Sequence edits to a nanobody against a bacterial anti-sigma factor antagonist

Target, a bacterial anti-sigma factor antagonist: MNTPIDIKKKSVGSVEIFEFHGELDETNADKTFTAVYNTIGDFTGKKIIFNLSGLKYLNSKSIGYIADIFSNIEDGNGTMYITNMTEEVKDTLELVGITSIISIADTEEEALTAIGA

Starting nanobody (both chains numbered sequentially): EVQLVESGGGLVQPGGSLRLSCAASGFTLSILDVIHWVRRAPGKGEELVARILPGAGITYYADSVKGRFTISADISKNTAYLQMNSLRVEDTAVYYCARSILGFGGYYSYLDNAHWGQGTLVTVSS

In silico complex, binder last:
Amino acid sequence: MNTPIDIKKKSVGSVEIFEFHGELDETNADKTFTAVYNTIGDFTGKKIIFNLSGLKYLNSKSIGYIADIFSNIEDGNGTMYITNMTEEVKDTLELVGITSIISIADTEEEALTAIGA
Amino acid sequence: EVQLVESGGGLVQPGGSLRLSCAASGFTLSILDVIHWVRRAPGKGEELVARILPGAGITYYADSVKGRFTISADISKNTAYLQMNSLRVEDTAVYYCARSILGFGGYYSYLDNAHWGQGTLVTVSS
């Protein structure tokens, strides 16, 4: 019933990087993003990368969580990037319009360079 | 043309309940939409009460209403709702719904560029 999902967090300088591995669906989205929100804490000045190289699928609720996180980061004058999208995830995010709103890079390294880390 | 029509306001005693509706037309509620409920008491500024991302059901509440108010959306009816329970005199205000689209600048910027309804009056009084 519970689809496996794992989030690996690391930091490069002031940039916090969340690596997603697995699939995000209705069985795991709330718990997964609760953990992400708790890890981020205060959004002020945050520099965040969501590395999606291991993410094979995400549902509408998970897209909503990502959009909410982005909006809070923007309110705090922070920066957010999505990197390393798989083909299916990229198609999904393009279809809903997220890729025209949130900054995208092909690789984590490119995003780090763009942020100036 | 984007339009939002609020309804459900009225006179209610303290401790009572009301359900506000915000019927949208000219667009269909989607993952990129944000619906806000904002209130303005006579002689006071605007207070964000609650917001929802209707496609995902992600919500936020002001501390002043948390635990008493519930925002929701019904995509099939293109309508957002604000269930207001345990009403207090301090909740007396004109309640507006507003719609914005996710974009740059964050939630503060979204509201500046929102489409607004005309409001519905809620009076909480003995």

Nothing was measured in a laboratory: all structures and outcomes were computed predictions.

Once A56P, Y107F and D112A were introduced, the predicted interaction with the target weakened sharply. In the starting binder, Y107 in CDR3 hydrogen-bonded to target D68 and lay against target D68 and S71. A56 in CDR2 only grazed the target, and D112 made no lasting contact. The variant could not be placed reliably, and the starting design remained the running best.

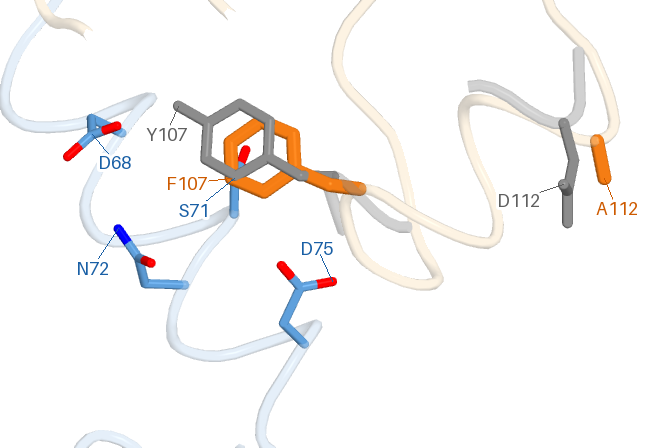
Y107F and D112A with target D68, S71, N72 and D75, showing old side chains in gray, new ones in orange and target residues in blue. Throughout, dashed lines are the polar contacts of just the one model drawn; the text goes by what most predictions agree on, which may be fewer bonds.

The variant carrying Y107F alone seemed, in the prediction, to bind far less strongly than the running best. It too had no dependable binding geometry. Phenylalanine keeps the ring but lacks the hydroxyl, which suggested that the hydrogen bond to the target D68 carboxylate was an anchor. This edit could have explained the preceding loss by itself.

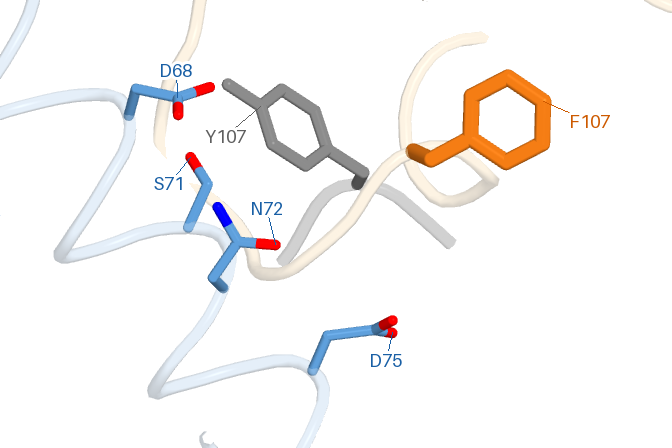
Y107F with target D68, S71, N72 and D75.

The predicted outcome for I31L, L32V, F104T and G106A, relative to the running best, was a large loss. In CDR1, I31 had rested on target S60, I63 and V96, and L32 on target G97 and I101. In CDR3, F104 had also met target I101, while G106 skimmed the surface. Reshaping several side chains on this mostly nonpolar patch may have spoiled the fit, but the modelled complex was too uncertain to tell.

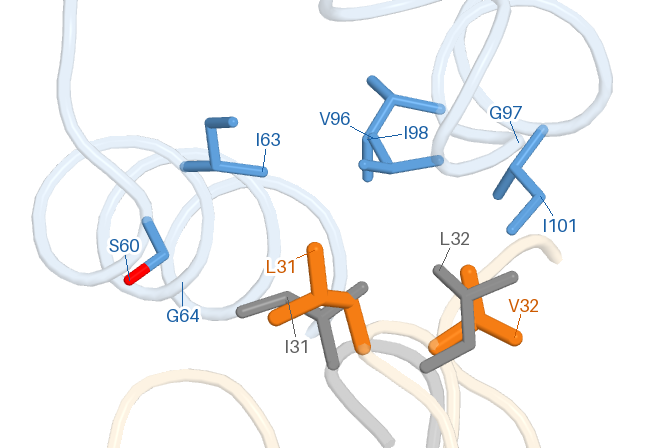
I31L and L32V with target S60, I63, G64, V96, G97, I98 and I101.

With F104R, Y108S and D112A, the binder was predicted to grip the target better, and this variant became the running best. S108 kept the backbone hydrogen bond to target D75 and replaced the tyrosine's packing with a side-chain hydrogen bond, a good match of hydroxyl to carboxylate. R104 gave up packing on target I101 and brushed the oppositely charged target E74, while A112 stayed out of contact. The new bond was a plausible cause, although no edit was isolated.

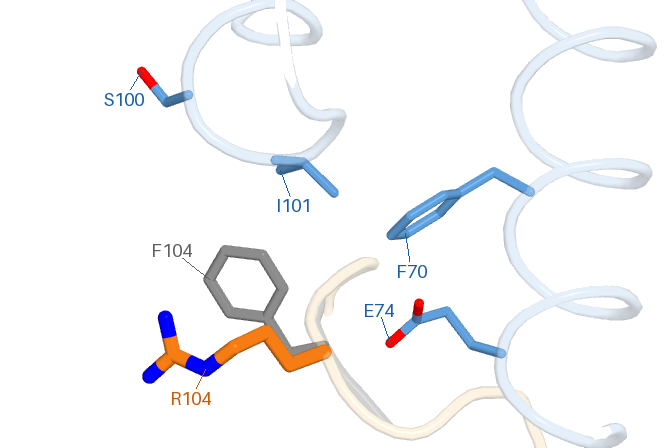
F104R with target F70, E74, S100 and I101.

Once L32F, L53N, G106E and Y107D were introduced, the modelled interaction weakened greatly, leaving no credible placement. Binder L32 had contacted target V96, G97 and I101, and binder L53 target G64 and D68. The edits also removed the tyrosine at 107 and put negative charges near target D68, E74 and D75, so both a lost anchor and repulsion may have contributed.

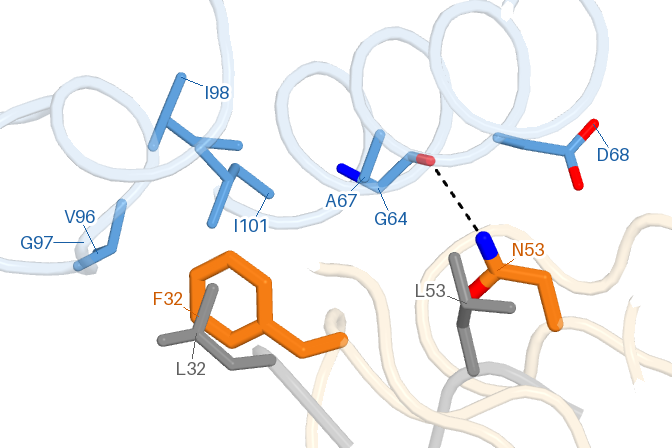
L32F and L53N with target G64, A67, D68, V96, G97, I98 and I101.

The I31V, A56P and Y110P variant was predicted to bind less strongly than the running best. V31 kept target I63 and V96 but lost S60, and packing at binder position 56 shifted from target K61 to G64. P110 lost the tyrosine's hydrogen bond and packing with target S71. Elsewhere, binder R104 gained packing on target I101, but I58 lost target K61 and G64, and G105 lost its backbone bond to target E74. Proline restricts the backbone and may have distorted CDR3.

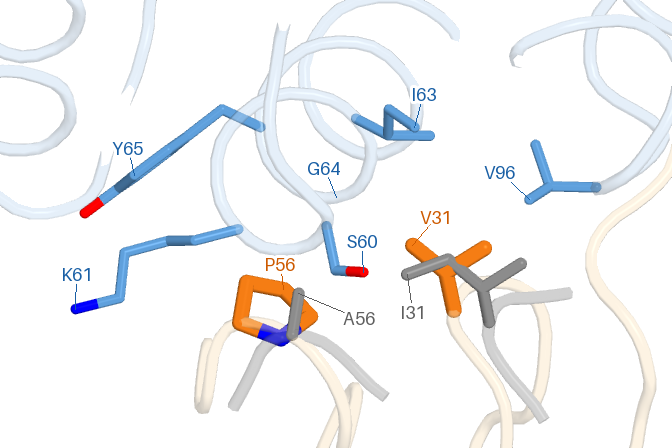
I31V and A56P with target S60, K61, I63, G64, Y65 and V96.

The computed outcome for S30G, I58V, S109D and Y110N, against the running best, was a wash, and the edits were not kept. Binder positions 30 and 109 had no stable contact before or after. The shorter V58 lost target K61 but kept G64, Y65 and D68. N110 lost contact with target S71, suggesting that the tyrosine was dispensable unless another edit compensated.

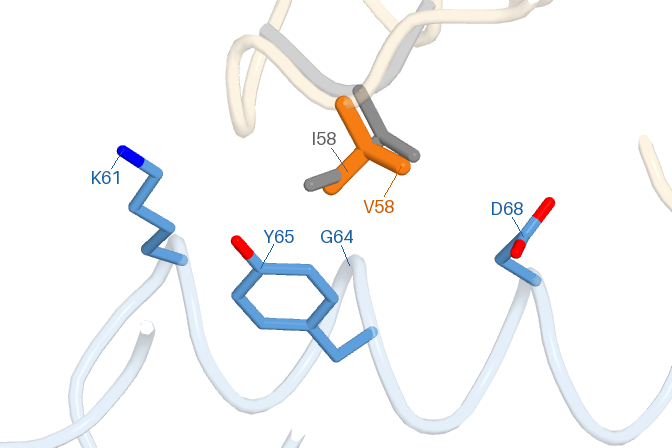
I58V with target K61, G64, Y65 and D68.

With G55I, the binder was expected to grip the target better, and the edit was carried forward. This CDR2 position only grazed target S60 both before and after, and binder L102 lost its packing on target A67. The contacts did not explain the gain.

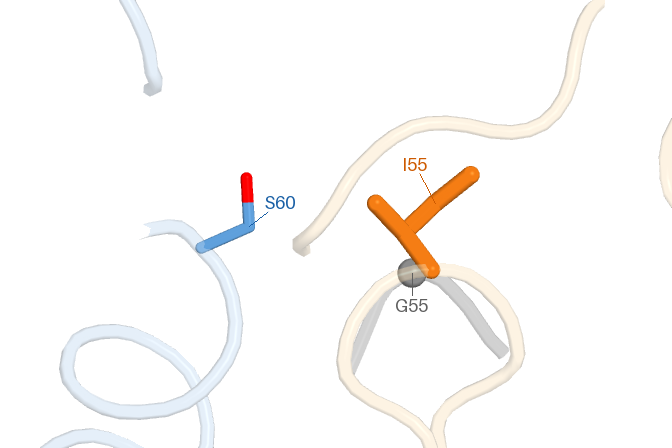
G55I with target S60.

Once L53E, I55L, G103D and Y110F were introduced, the predicted interaction became far weaker, with no trustworthy pose. Binder L53 had rested on target G64, I55 lay near target S60, and G103 near target F70 and I101. Carboxylates at 53 and 103 may have been costly beside these nonpolar surfaces. F110 also lacked the hydroxyl that had bonded to target S71.

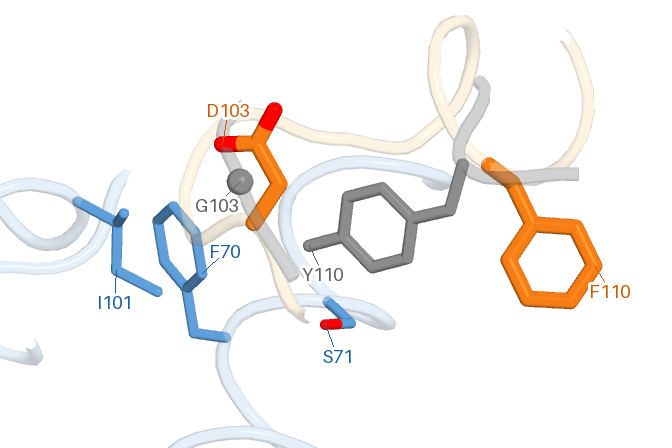
Y110F and G103D, laid onto the earlier design's pose, with target F70, S71 and I101.

The S30G variant appeared, as modelled, to bind about as strongly as the running best and was not retained. Neither serine nor glycine engaged the target steadily at this CDR1 position.

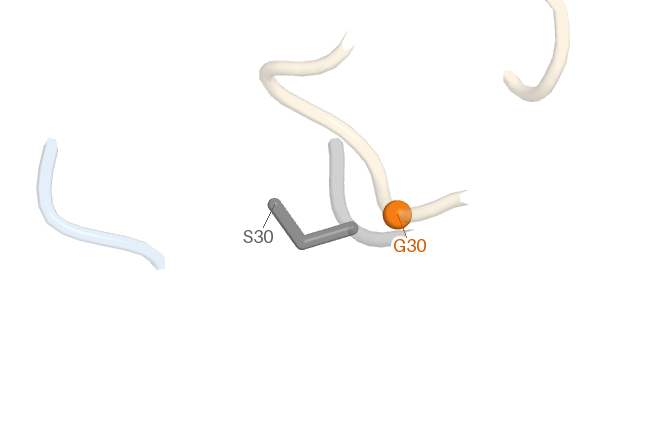
S30G, with no target residue close enough to be drawn.

The predicted outcome for I31V, A56P, I58V and L102I was a gain over the running best, and all were carried forward. Where alanine had made only glancing contact, the P56 ring lay against target K61, G64 and Y65, a stretch of helix where glycine leaves room for close approach. V58 gave up target K61 and G64 but kept Y65 and D68. V31 retained target I63 and V96, and I102 settled onto target A67. Binder I55 gained packing on target S60, L32 shifted from target G97 to V96, and L53 from target G64 to D68.

A closer CDR2 fit was a plausible explanation, though no single edit could be credited. I31V and A56P had earlier lost in company with Y110P, which pointed toward that edit as the liability, although the binder had since acquired I55.

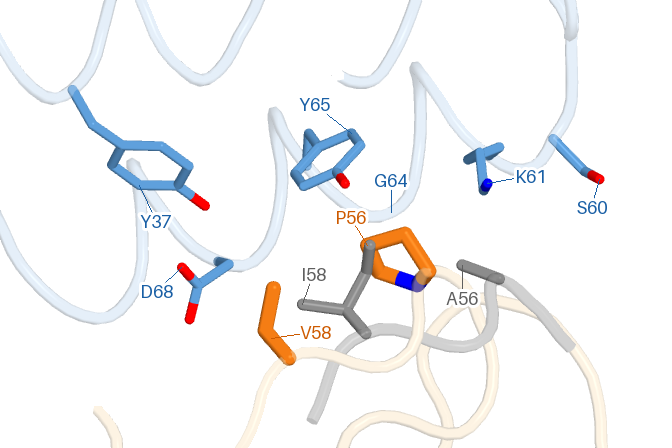
I58V and A56P with target Y37, S60, K61, G64, Y65 and D68.

With R104Y, the binder's predicted grip was about the same, and arginine was retained. In the running best, R104 hydrogen-bonded to the backbone of target I101. Tyrosine bonded instead to the backbone of target S100 and lay against target I101, apparently an even exchange.

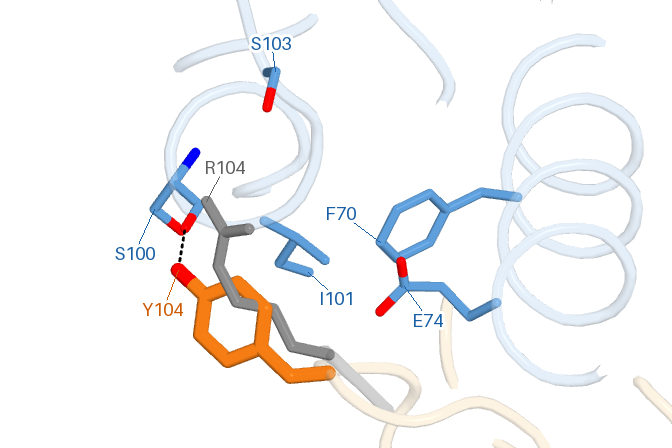
R104Y with target F70, E74, S100, I101 and S103.

Once R104T was introduced, the computed interaction persisted essentially unaltered, and the running best stood. The short threonine lost the bond to the target I101 backbone and only skimmed target F70, E74 and I101. That bond therefore seemed to contribute little.

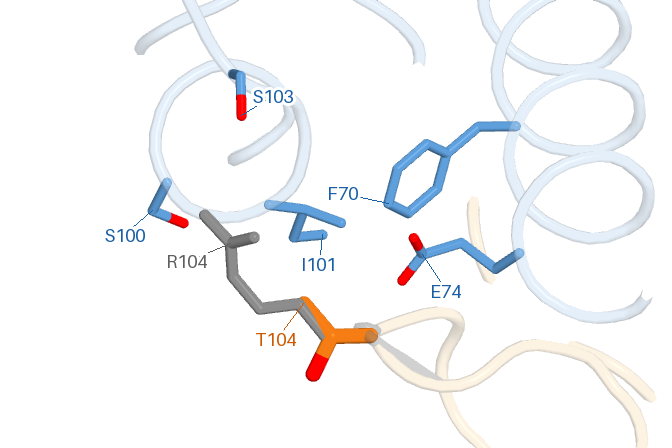
R104T with target F70, E74, S100, I101 and S103.

The variant with binder edits L29F, I101P and G103T was predicted to bind about as strongly as the running best and was not adopted. Binder positions 29 and 101 made no sustained contact in either form. T103, like glycine, lightly touched target F70 and I101, so a small neutral side chain seemed to be tolerated there.

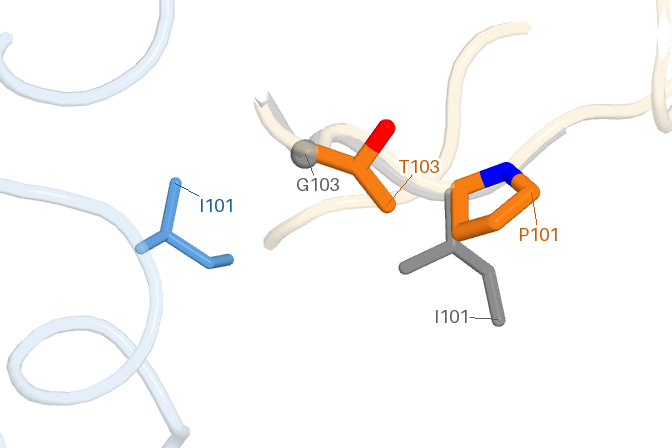
Binder edits G103T and I101P with the target's own I101.

The modelled outcome for L32Y, compared with the running best, was a loss. Leucine had rested on target V96, whereas tyrosine also reached target I63 and A67 and hydrogen-bonded to the V96 backbone. However, binder V31 lost target V96, I55 lost target S60, and G105 lost its bond to target E74. The larger ring may have gained its contacts by displacing other parts of the interface.

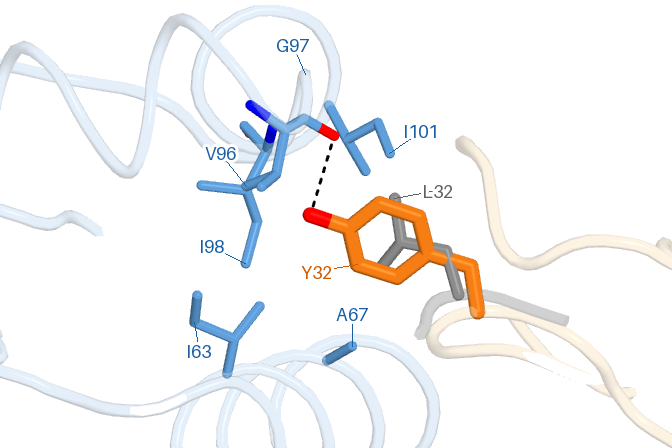
L32Y with target I63, A67, V96, G97, I98 and I101.

With I55L, V58I and G105A, the binder was predicted to grip the target worse. L55 lost target S60, I58 exchanged target D68 for G64, and A105 lacked the backbone bond to target E74. Binder P56 also lost target K61 and Y65, while L53 moved from target D68 to G64. Crowding in CDR2, or the loss of glycine's backbone freedom in CDR3, could have been responsible.

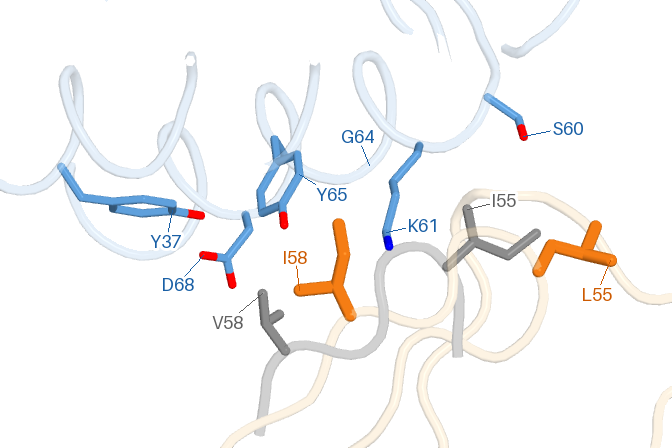
V58I and I55L with target Y37, S60, K61, G64, Y65 and D68.

The best design overall carried I31V, G55I, A56P, I58V, L102I, F104R, Y108S and D112A. It had a confidently modelled interface and was predicted to bind far better than the starting nanobody.

Final sequence: EVQLVESGGGLVQPGGSLRLSCAASGFTLSVLDVIHWVRRAPGKGEELVARILPIPGVTYYADSVKGRFTISADISKNTAYLQMNSLRVEDTAVYYCARSIIGRGGYSSYLANAHWGQGTLVTVSS

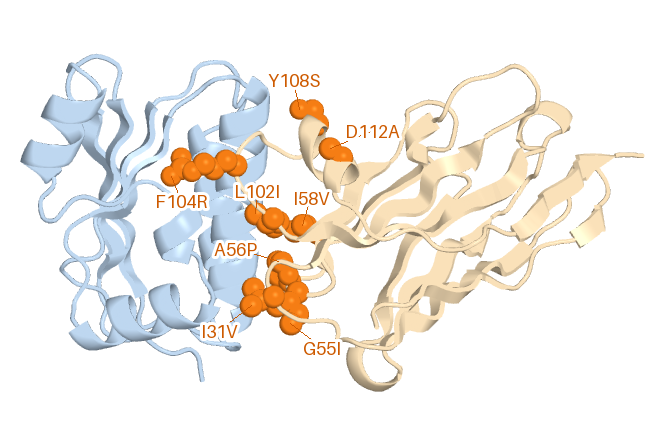
The whole final complex, with the target in pale blue, the binder in pale orange and side chains that differ from the start as orange spheres.

The predictions favored a binder with compact nonpolar side chains in CDR1 and CDR2 and hydrogen-bonding groups in CDR3. Binder V31 and L32 covered the patch around target I63 and V96. Binder L53, I55, P56 and V58 followed the target helix from S60 to D68, with I102 on target A67. Of these, only isoleucine at 55 gave a gain as a single edit. The clearest polar requirement was the hydroxyl of binder Y107, directed at target D68. It was accompanied by bonds from the G105 backbone to target E74 and from S108 to target D75. Binder position 104 accepted arginine, tyrosine or threonine, and Y110 appeared replaceable despite its bond to target S71. The predictions disfavored removing the Y107 hydroxyl or placing a bulky tyrosine at binder position 32. Less certainly, because the edits came in groups, they also disfavored acidic residues at 53, 103, 106 and 107, leucine at 55, alanine at 105 and proline at 110.